# Reshaping a nanobody against a ParE-family toxin, one mutation at a time

The surface that the nanobody covers is mostly helical. Greasy leucines and isoleucines lie there among many charged residues, both acidic and basic, so a binder has to bury the first and match the second. The target is Toxin ParE1/3/4 from Rhodobacterales, a member of a family known as the toxin half of bacterial toxin–antitoxin pairs.

Target sequence: MRLRPRARADLLAIRDWGTERWGEDRAKEFLEGLIEAIERLEAHPEMGRPREAFGAGLRSIRHRGYVIFYEIDGGRPVIVAVIHERRNLAALQFGDALESE

Starting nanobody sequence: QVQLQESGGGLVQPGGSLRLSCAASGFIFNIPVMRWYRQAPGEEREFVAFITAYIGTTNYADSVKGRFTISRDNGKNTLYLQMNSLKPEDTAVYFCVALDWTLYESWGQGTQVTVSS

Structure prediction before any mutation:
């Protein structure tokens, strides 16, 4: 799973928010569902909706009230951000380097 | 830090079976996802299967569905891949991958599987 620093921070914030609201077990289960959705992108990187308005080659999928933004690099997804679907998506900026690899 | 060690690879004839193991050490486990990837010479890494800790959901690449079975032994911190009805196109280095609760991936060094007459 390849995450830009923003995407990793988004997922950890979701984990921490969920821990505060629901407790650790429910938060881990919720995060596991988001991770599972990201893992399915590894098998089918082009399954997401094109989002050219946010950047060339940017794509997204929706899962559990979140929009998962990603791009395809070397045939593999790189997760750019994980944003709550009610947030103003037009204000997003994506430019950080990859954290893993 | 999680350390991963794959074993069980080898040479097998088409139609044969192998069972890969991945022993995890160096950290007491609550790992949300473990995966198998494979890489044939000159190709990109390919997803094979994953298993989740809490729900126990398994998922497989279409190319291995019905032939491969992923499982884990929580008591031994070991991930398994049972590979049946092996084909020449399954020839690859197979990698165990663990994602910990801090969202860092750990990769094993890989084990070679060769399916040949």
């Amino acid at each position: 799973m390849r995450l830009r620093p923003r995407a990793r921070a988004d997922l950890l914030a979701i984990r921490d928010w969920g821990t505060e609201r629901w407790g650790e077990d429910r938060a881990k289960e919720f995060l596991e569902g988001l991770i599972e959705a990201i893992e399915r992108l590894e098998a089918h990187p082009e399954m997401g909706r094109p989002r050219e308005a946010f950047g060339a080659g940017l794509r997204s999928i929706r899962h559990r009230g979140y929009v998962i933004f990603y791009e395809i690099d070397g045939g593999r997804p790189v997760i750019v951000a994980v944003i709550h679907e009610r947030r103003n998506l037009a204000a997003l900026q994506f430019g950080d380097a990859l954290e893993s690899e | 830090q999680v350390q991963l060690q794959e074993s069980g690879g080898g040479l097998v004839q088409p139609g044969g079976s192998l069972r890969l193991s991945c022993a995890a050490s160096g950290f007491i486990f609550n790992i949300p996802v473990m995966r198998w990837y494979r890489q044939a010479p000159g190709e990109e890494r390919e997803f094979v299967a994953f298993i989740t800790a809490y729900i126990g959901t398994t998922n497989y690449a279409d190319s291995v569905k019905g032939r491969f079975t992923i499982s884990r032994d929580n008591g031994k911190n070991t991930l398994y891949l049972q590979m049946n009805s092996l084909k020449p196109e399954d020839t690859a280095v197979y990698f165990c991958v663990a994602l910990d609760w801090t969202l860092y991936e750990s990769w094993g060094q890989g084990t070679q599987v060769t399916v040949s007459s």

Residues are numbered sequentially along each chain as shown. On the target's helices, the greasy residues include Leu11, Leu12, Leu31 and Ile35, the acids include Glu29, Glu32, Glu36 and Glu39, and the bases include Arg8, Arg15 and Lys28. The nanobody can reach them with three loops, CDR1, CDR2 and CDR3.

Structures and outcomes alike are computed, not measured: every effect reported here rests on how a structure prediction model rates the interface. Whether any of these designs really binds is unknown. For the starting design, the model does not settle on a trustworthy placement, so its own contacts cannot be described. Each step tests one mutation on the best design so far.

Step 1. Tyr54 to Arg, in CDR2, leaves the modelled interface about where it was, and the mutation is not carried forward. There are no dependable contacts for Tyr54 to compare with. The new Arg54 forms a salt bridge with the target's Asp25, lies against Lys28, Glu29 and Glu32, and makes a backbone hydrogen bond to Glu32. It also sits near the like charge of Lys28, which may offset part of the attraction to the acids.

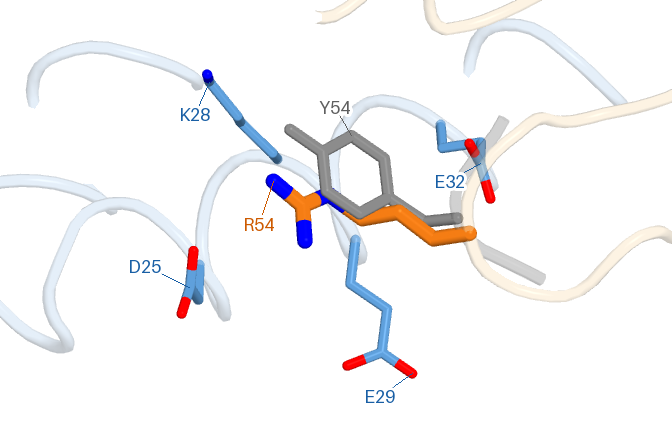
Close-up of Tyr54 to Arg, with the old side chain in gray, the new one in orange, and the target's Asp25, Lys28, Glu29 and Glu32 in blue. The close-ups each come from a single predicted structure, whose polar contacts are dashed; some don't hold up in repeat predictions, and the text doesn't count them.

Step 2. Arg35 to His, in CDR1, also gives a modelled interface that neither improves nor deteriorates, so arginine stays. In the variant, His35 hydrogen-bonds to the target's Glu39 and rests against it. A polar ring can evidently be modelled beside this acid, but without a reliable view of Arg35 the contacts do not show what was exchanged.

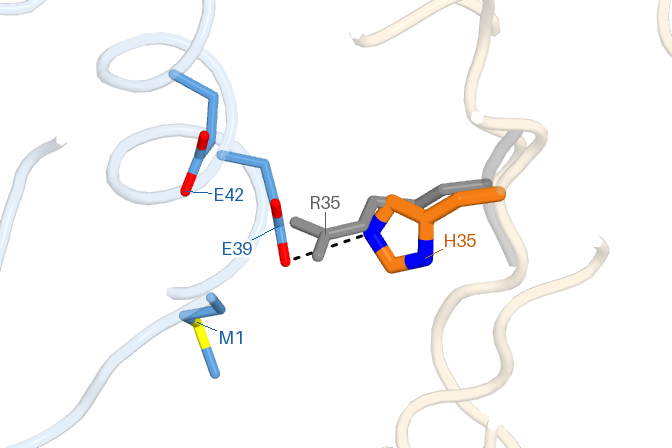
Close-up of Arg35 to His, with the target's Met1, Glu39 and Glu42.

Step 3. With Leu103 to Met, in CDR3, the modelled interface deteriorates, and the best design so far keeps its leucine. Both side chains are greasy and similar in size, so the result is not obvious from chemistry alone. Neither version has a placement firm enough to read contacts from, and the cause stays open.

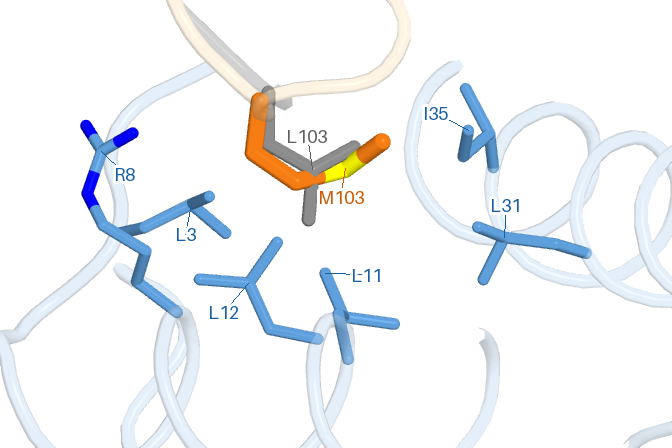
Close-up of Leu103 to Met, with the target's Leu3, Arg8, Leu11, Leu12, Leu31 and Ile35.

Step 4. Thr102 to Asp, in CDR3, improves the modelled interface and becomes part of the best design so far. Threonine is neutral, and its contacts could not be read. Asp102 forms a salt bridge with the target's Arg15, while its backbone hydrogen-bonds to Arg8. The likely reason is charge: an acid suits a patch that holds two arginines.

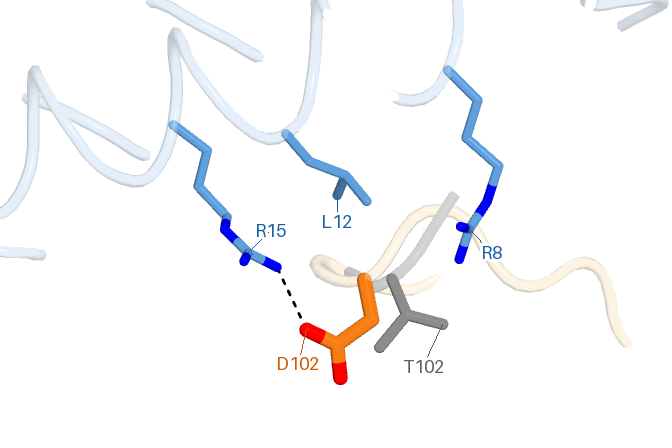
Close-up of Thr102 to Asp, with the target's Arg8, Leu12 and Arg15.

Step 5. Trp101 to Asp, right beside the new Asp102, makes the modelled interface deteriorate, and tryptophan is retained. Trp101 lies against the target's Lys28 and Leu31 and makes a backbone hydrogen bond to Arg15. With Asp101 the model no longer gives a trustworthy placement. A small charged side chain probably cannot replace the broad aromatic surface lost here, even with a lysine nearby.

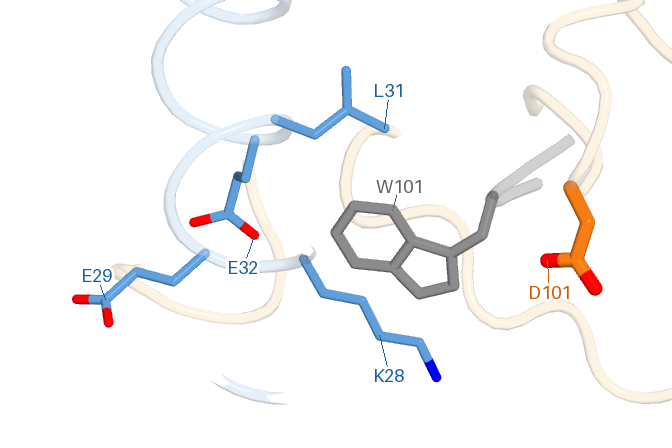
Close-up of Trp101 to Asp, with the target's Lys28, Glu29, Leu31 and Glu32.

Step 6. Pro32 to Leu, in CDR1, brings an improvement in the modelled interface and is carried forward. Pro32 only grazes the target's Glu32, whereas Leu32 rests against both Leu31 and Glu32. Elsewhere, Tyr54 gains contact with Asp25, and Thr57 loses a hydrogen bond to Glu36. The gain plausibly comes from one greasy side chain meeting another at Leu31.

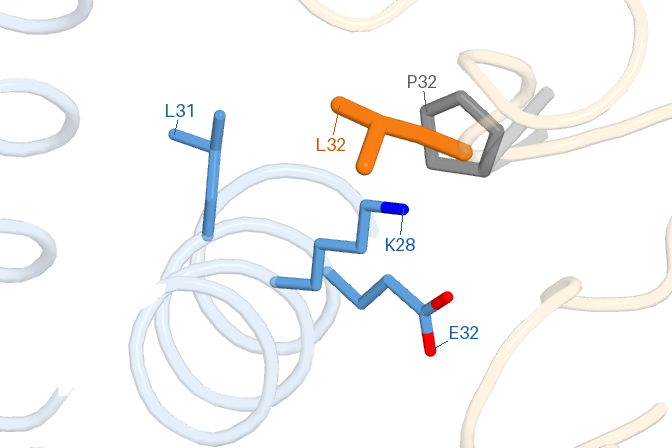
Close-up of Pro32 to Leu, with the target's Lys28, Leu31 and Glu32.

Step 7. Trp101 to Leu, a second replacement at this CDR3 position, leads to a modelled interface that deteriorates, so it is dropped. Trp101 now covers the target's Arg15, Ala27, Lys28 and Leu31. Leu101 keeps the backbone hydrogen bond to Arg15 and the contacts with Arg15 and Lys28, but loses Ala27 and Leu31; Tyr54 also lets go of Asp25. Leucine is greasy but smaller, which probably leaves this area less well covered.

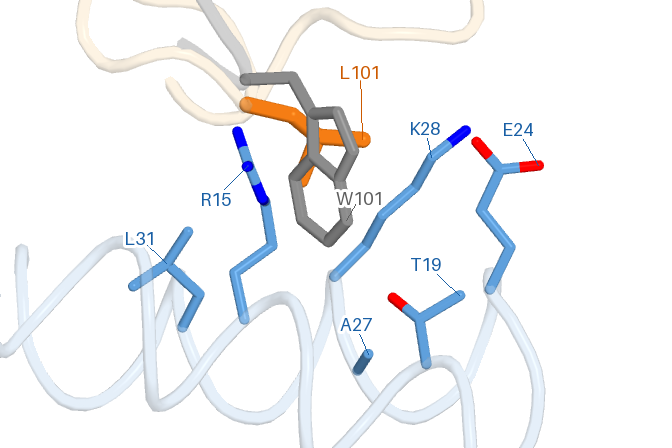
Close-up of Trp101 to Leu, with the target's Arg15, Thr19, Glu24, Ala27, Lys28 and Leu31.

Step 8. Leu99 to Asp, at the start of CDR3, deteriorates the modelled interface severely and is rejected. Leu99 nestles against the target's Met1 and Ile35, two greasy residues. With Asp99, no dependable placement remains. A negative charge is a poor substitute where the partners are greasy, which probably accounts for much of the loss.

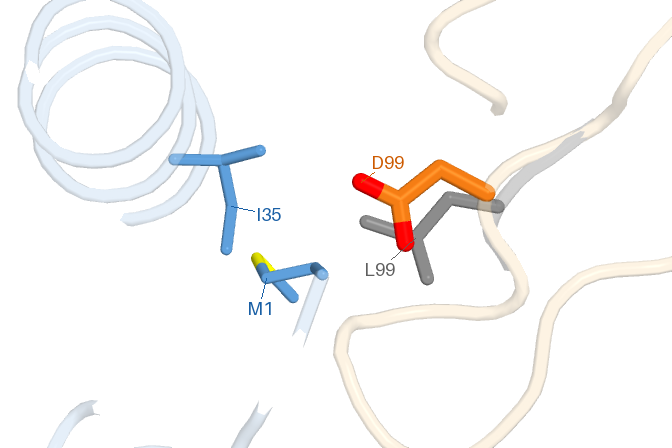
Close-up of Leu99 to Asp, the variant laid onto the earlier design's pose, with the target's Met1 and Ile35.

Step 9. Leu32 to Phe, in CDR1, causes the modelled interface to deteriorate, and Leu32 remains in the best design so far. Leucine touches the target's Leu31 and Glu32; phenylalanine keeps both and adds Lys28. By contacts alone the variant looks richer, so they do not explain the result. The ring's extra size may be hard to accommodate, but that is a guess.

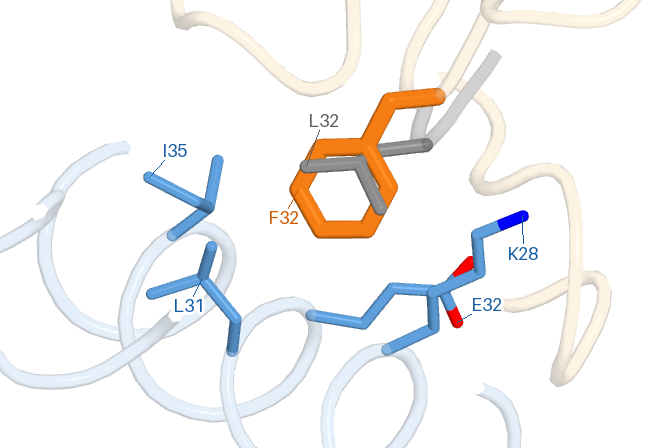
Close-up of Leu32 to Phe, with the target's Lys28, Leu31, Glu32 and Ile35.

Step 10. Tyr54 to Arg, the CDR2 mutation from step 1, is now tried in a design that carries Asp102 and Leu32; this time the modelled interface improves, and the mutation is kept. Tyr54 touches the target's Asp25 and Glu29, with a backbone hydrogen bond to Glu32. Arg54 preserves that bond and lies along Lys28, Glu29 and Glu32, despite the like charge of Lys28. Asn30 gains a hydrogen bond to Lys28, Leu32 touches Lys28, and Thr52 reaches Glu36. A positive side chain near two glutamates is a reasonable explanation, though the surrounding gains may contribute.

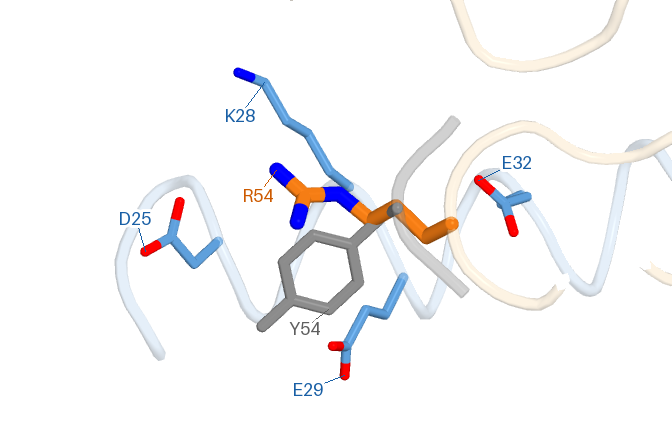
Close-up of Tyr54 to Arg in the later design, with the target's Asp25, Lys28, Glu29 and Glu32.

Step 11. Leu103 to Asn, in CDR3, deteriorates the modelled interface by a wide margin and goes no further. Leu103 can now be seen lying against the target's Arg8, Leu11 and Leu12, with a backbone hydrogen bond to Arg8. The Asn103 variant has no trustworthy placement. A polar side chain probably fits badly beside two leucines.

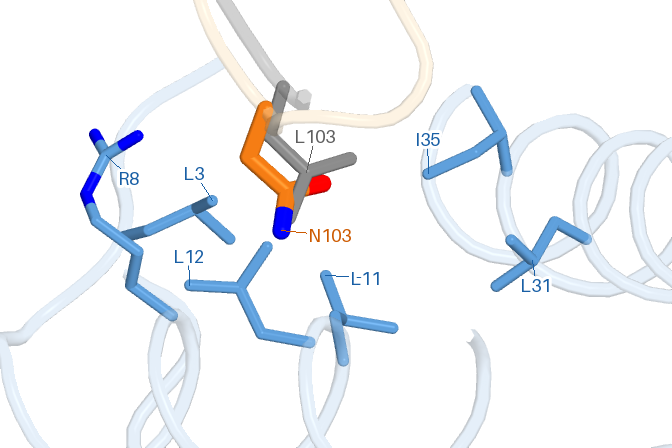
Close-up of Leu103 to Asn, with the target's Leu3, Arg8, Leu11, Leu12, Leu31 and Ile35.

Step 12. Ala53 to Arg, in CDR2, produces no real change in the modelled interface, and alanine stays. One might hope that an arginine here would pair with the target's Glu32. In the model, though, Arg53 makes only the same marginal contact with Glu32 that Ala53 does, which fits the flat result.

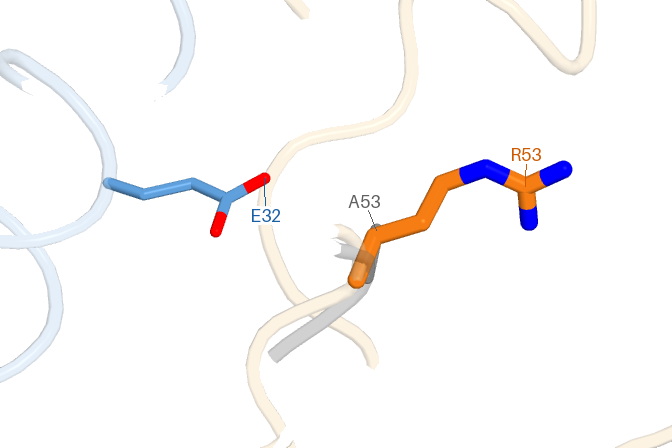
Close-up of Ala53 to Arg, with the target's Glu32.

Step 13. Val33 to His, in CDR1, is followed by a deterioration of the modelled interface and is set aside. Val33 rests against the target's Ile35. His33 keeps that contact and adds one with Glu39, yet the extra neighbor does not pay off. A larger, more polar side chain is probably less at ease against isoleucine.

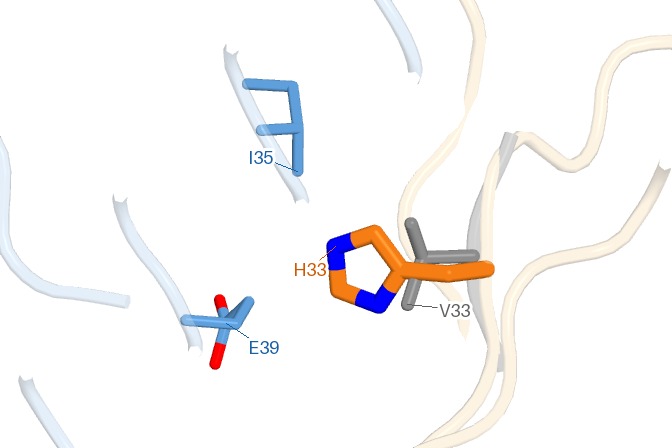
Close-up of Val33 to His, with the target's Ile35 and Glu39.

Step 14. Leu103 to Ala, in CDR3, sees the modelled interface deteriorate greatly, so leucine is retained. Ala103 keeps the backbone hydrogen bond to the target's Arg8 and some contact with that residue, but no longer reaches Leu11 or Leu12. Trp101 also loses its backbone hydrogen bond to Arg15. Alanine is greasy but short, so missing bulk is the likely problem.

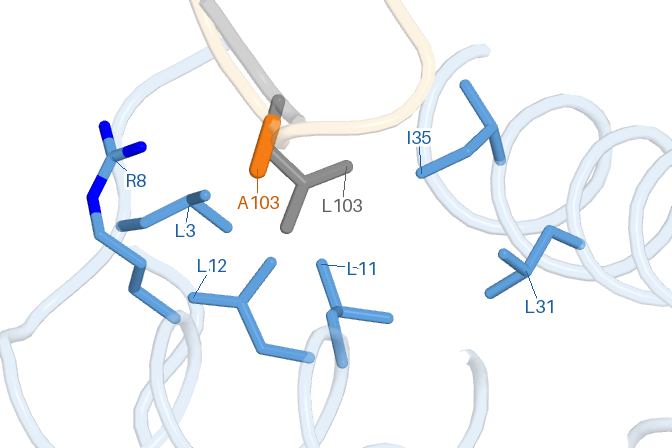
Close-up of Leu103 to Ala, with the target's Leu3, Arg8, Leu11, Leu12, Leu31 and Ile35.

Step 15. Leu103 to Phe, at the same position, leaves the modelled interface essentially level, and the best design so far is unchanged. Phe103 keeps the backbone hydrogen bond to the target's Arg8 and the contacts with Leu11 and Leu12, and adds Leu31 and Ile35. In exchange, it gives up packing on Arg8, while Asn30 loses its hydrogen bond to Lys28 and Thr52 its contact with Glu36. These gains and losses may roughly cancel.

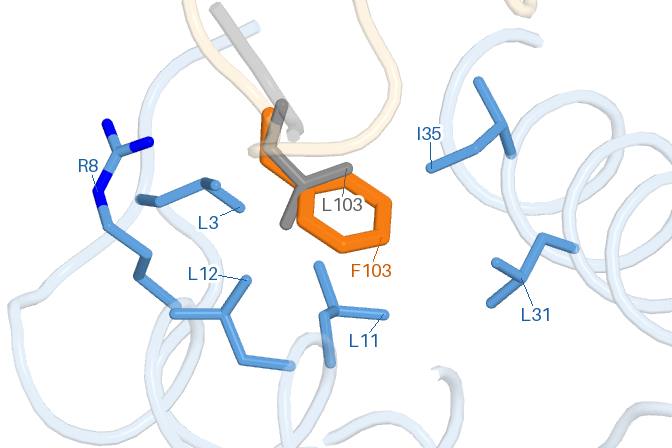
Close-up of Leu103 to Phe, with the target's Leu3, Arg8, Leu11, Leu12, Leu31 and Ile35.

Step 16. Thr52 to Tyr, in CDR2, makes the modelled interface much worse, and threonine is kept. Thr52 touches the target's Glu32 and Glu36. Tyr52 stays on Glu36, and its side chain hydrogen-bonds to that residue's backbone, but contact with Glu32 is gone. Other contacts disappear too: Asn30 and Arg54 with Lys28, and Val33 with Ile35. The larger side chain probably disturbs its neighbors more than its one new bond repays.

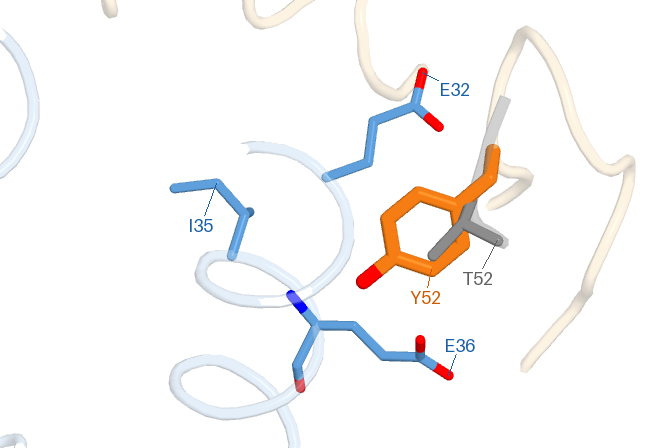
Close-up of Thr52 to Tyr, with the target's Glu32, Ile35 and Glu36.

Step 17. Val33 to Lys, in CDR1, brings a severe deterioration of the modelled interface and is discarded. Val33's contact with the target's Ile35 vanishes, Lys33 finds no steady partner, and the whole nanobody is placed differently. A charged side chain is likely unwelcome against isoleucine.

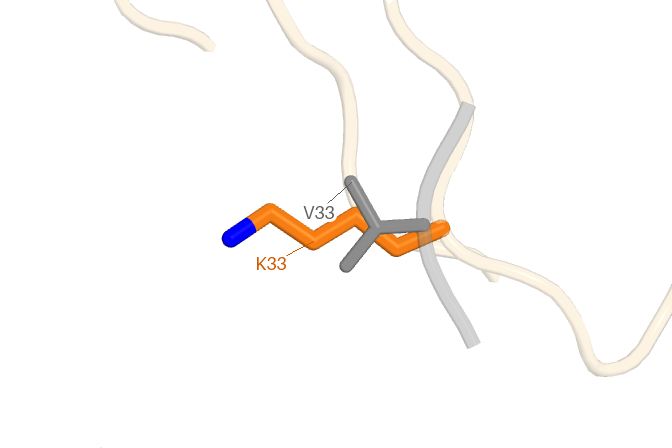
Close-up of Val33 to Lys, the old binder laid onto the new pose, with no target residue close enough to be drawn.

Step 18. Phe29 to Leu, in CDR1, has no appreciable effect on the modelled interface, and phenylalanine stays. Either side chain only just meets the target's Lys28. With so little contact to lose, a neutral outcome is unsurprising.

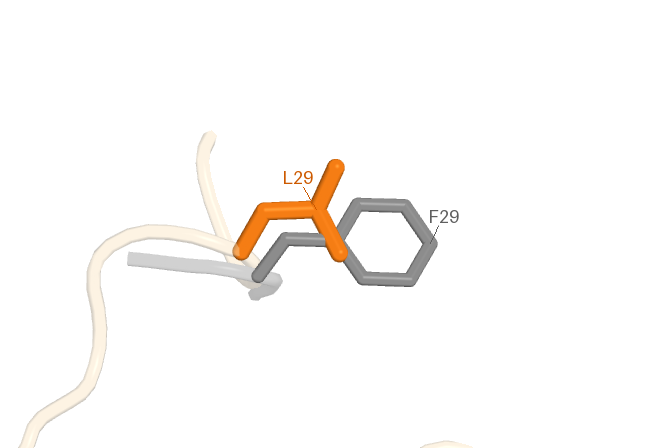
Close-up of Phe29 to Leu, with no target residue close enough to be drawn.

Step 19. Ile55 to Ala, in CDR2, improves the modelled interface and is carried forward. Both residues make the same backbone hydrogen bond to the target's Glu32, and no side-chain contact is seen for either. That suggests isoleucine's bulk was not needed, but the contacts do not explain why removing it helps.

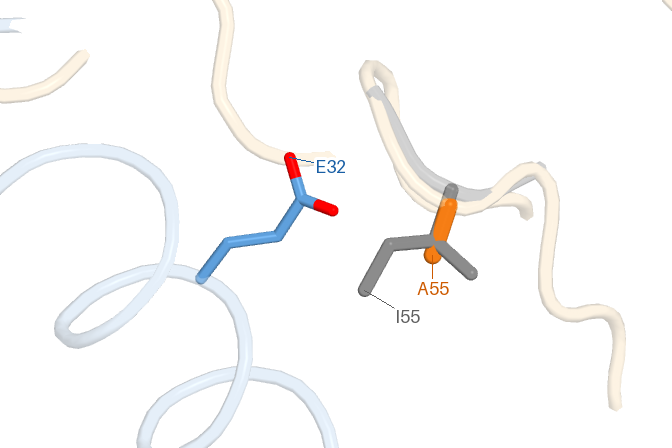
Close-up of Ile55 to Ala, with the target's Glu32.

The design from step 19 is the best overall. It differs from the start by Pro32 to Leu, Tyr54 to Arg, Ile55 to Ala and Thr102 to Asp, and its modelled interface is improved by a large margin. Confidence in the predicted placement is only moderate.

Final nanobody sequence: QVQLQESGGGLVQPGGSLRLSCAASGFIFNILVMRWYRQAPGEEREFVAFITARAGTTNYADSVKGRFTISRDNGKNTLYLQMNSLKPEDTAVYFCVALDWDLYESWGQGTQVTVSS

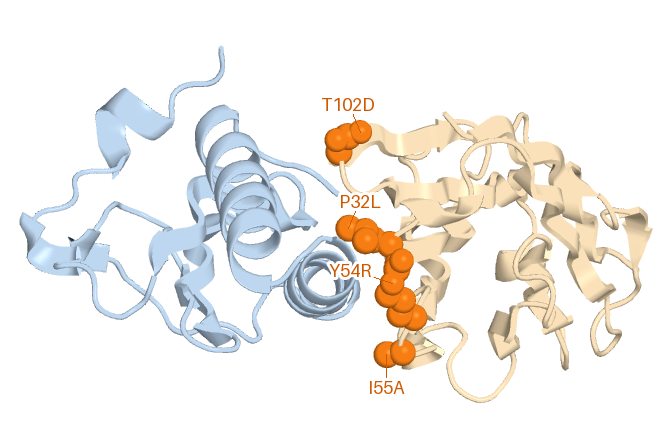
The whole final complex, with the target in pale blue, the binder in pale orange, and the side chains that differ from the start as orange spheres.

What does this target want from a binder? The predictions favor a greasy core with matched charges around it. In CDR3, position 103 needs a large greasy side chain to cover the target's Leu11 and Leu12: leucine and phenylalanine do about equally well, while alanine and asparagine fail badly. Methionine also did worse, though only in the unsettled starting design. Position 99 favors leucine over aspartate against Met1 and Ile35, and position 101 favors the broad tryptophan over leucine or aspartate.

In CDR1, position 33 favors a compact, greasy valine against Ile35, and position 32 favors leucine over both proline and phenylalanine. In CDR2, position 52 favors small threonine over tyrosine, and alanine serves better than isoleucine at 55, where the backbone does the visible work.

Charge pays where its partner is within reach. Aspartate at 102 suits the target's Arg8 and Arg15, and arginine at 54 suits Glu29 and Glu32, although that benefit appeared only once Leu32 and Asp102 were both present, and which of them matters is untested. Arg35 forms a salt bridge with Glu39 in the final model, but histidine scored about the same in the starting design, so the need for arginine is unproven.

The predictions advise against putting charge or extra polarity against the greasy patches, shortening the side chain at 103, or adding bulk at 52. They also give little reason to spend mutations on positions 29 and 53, which sit at the margin of the interface.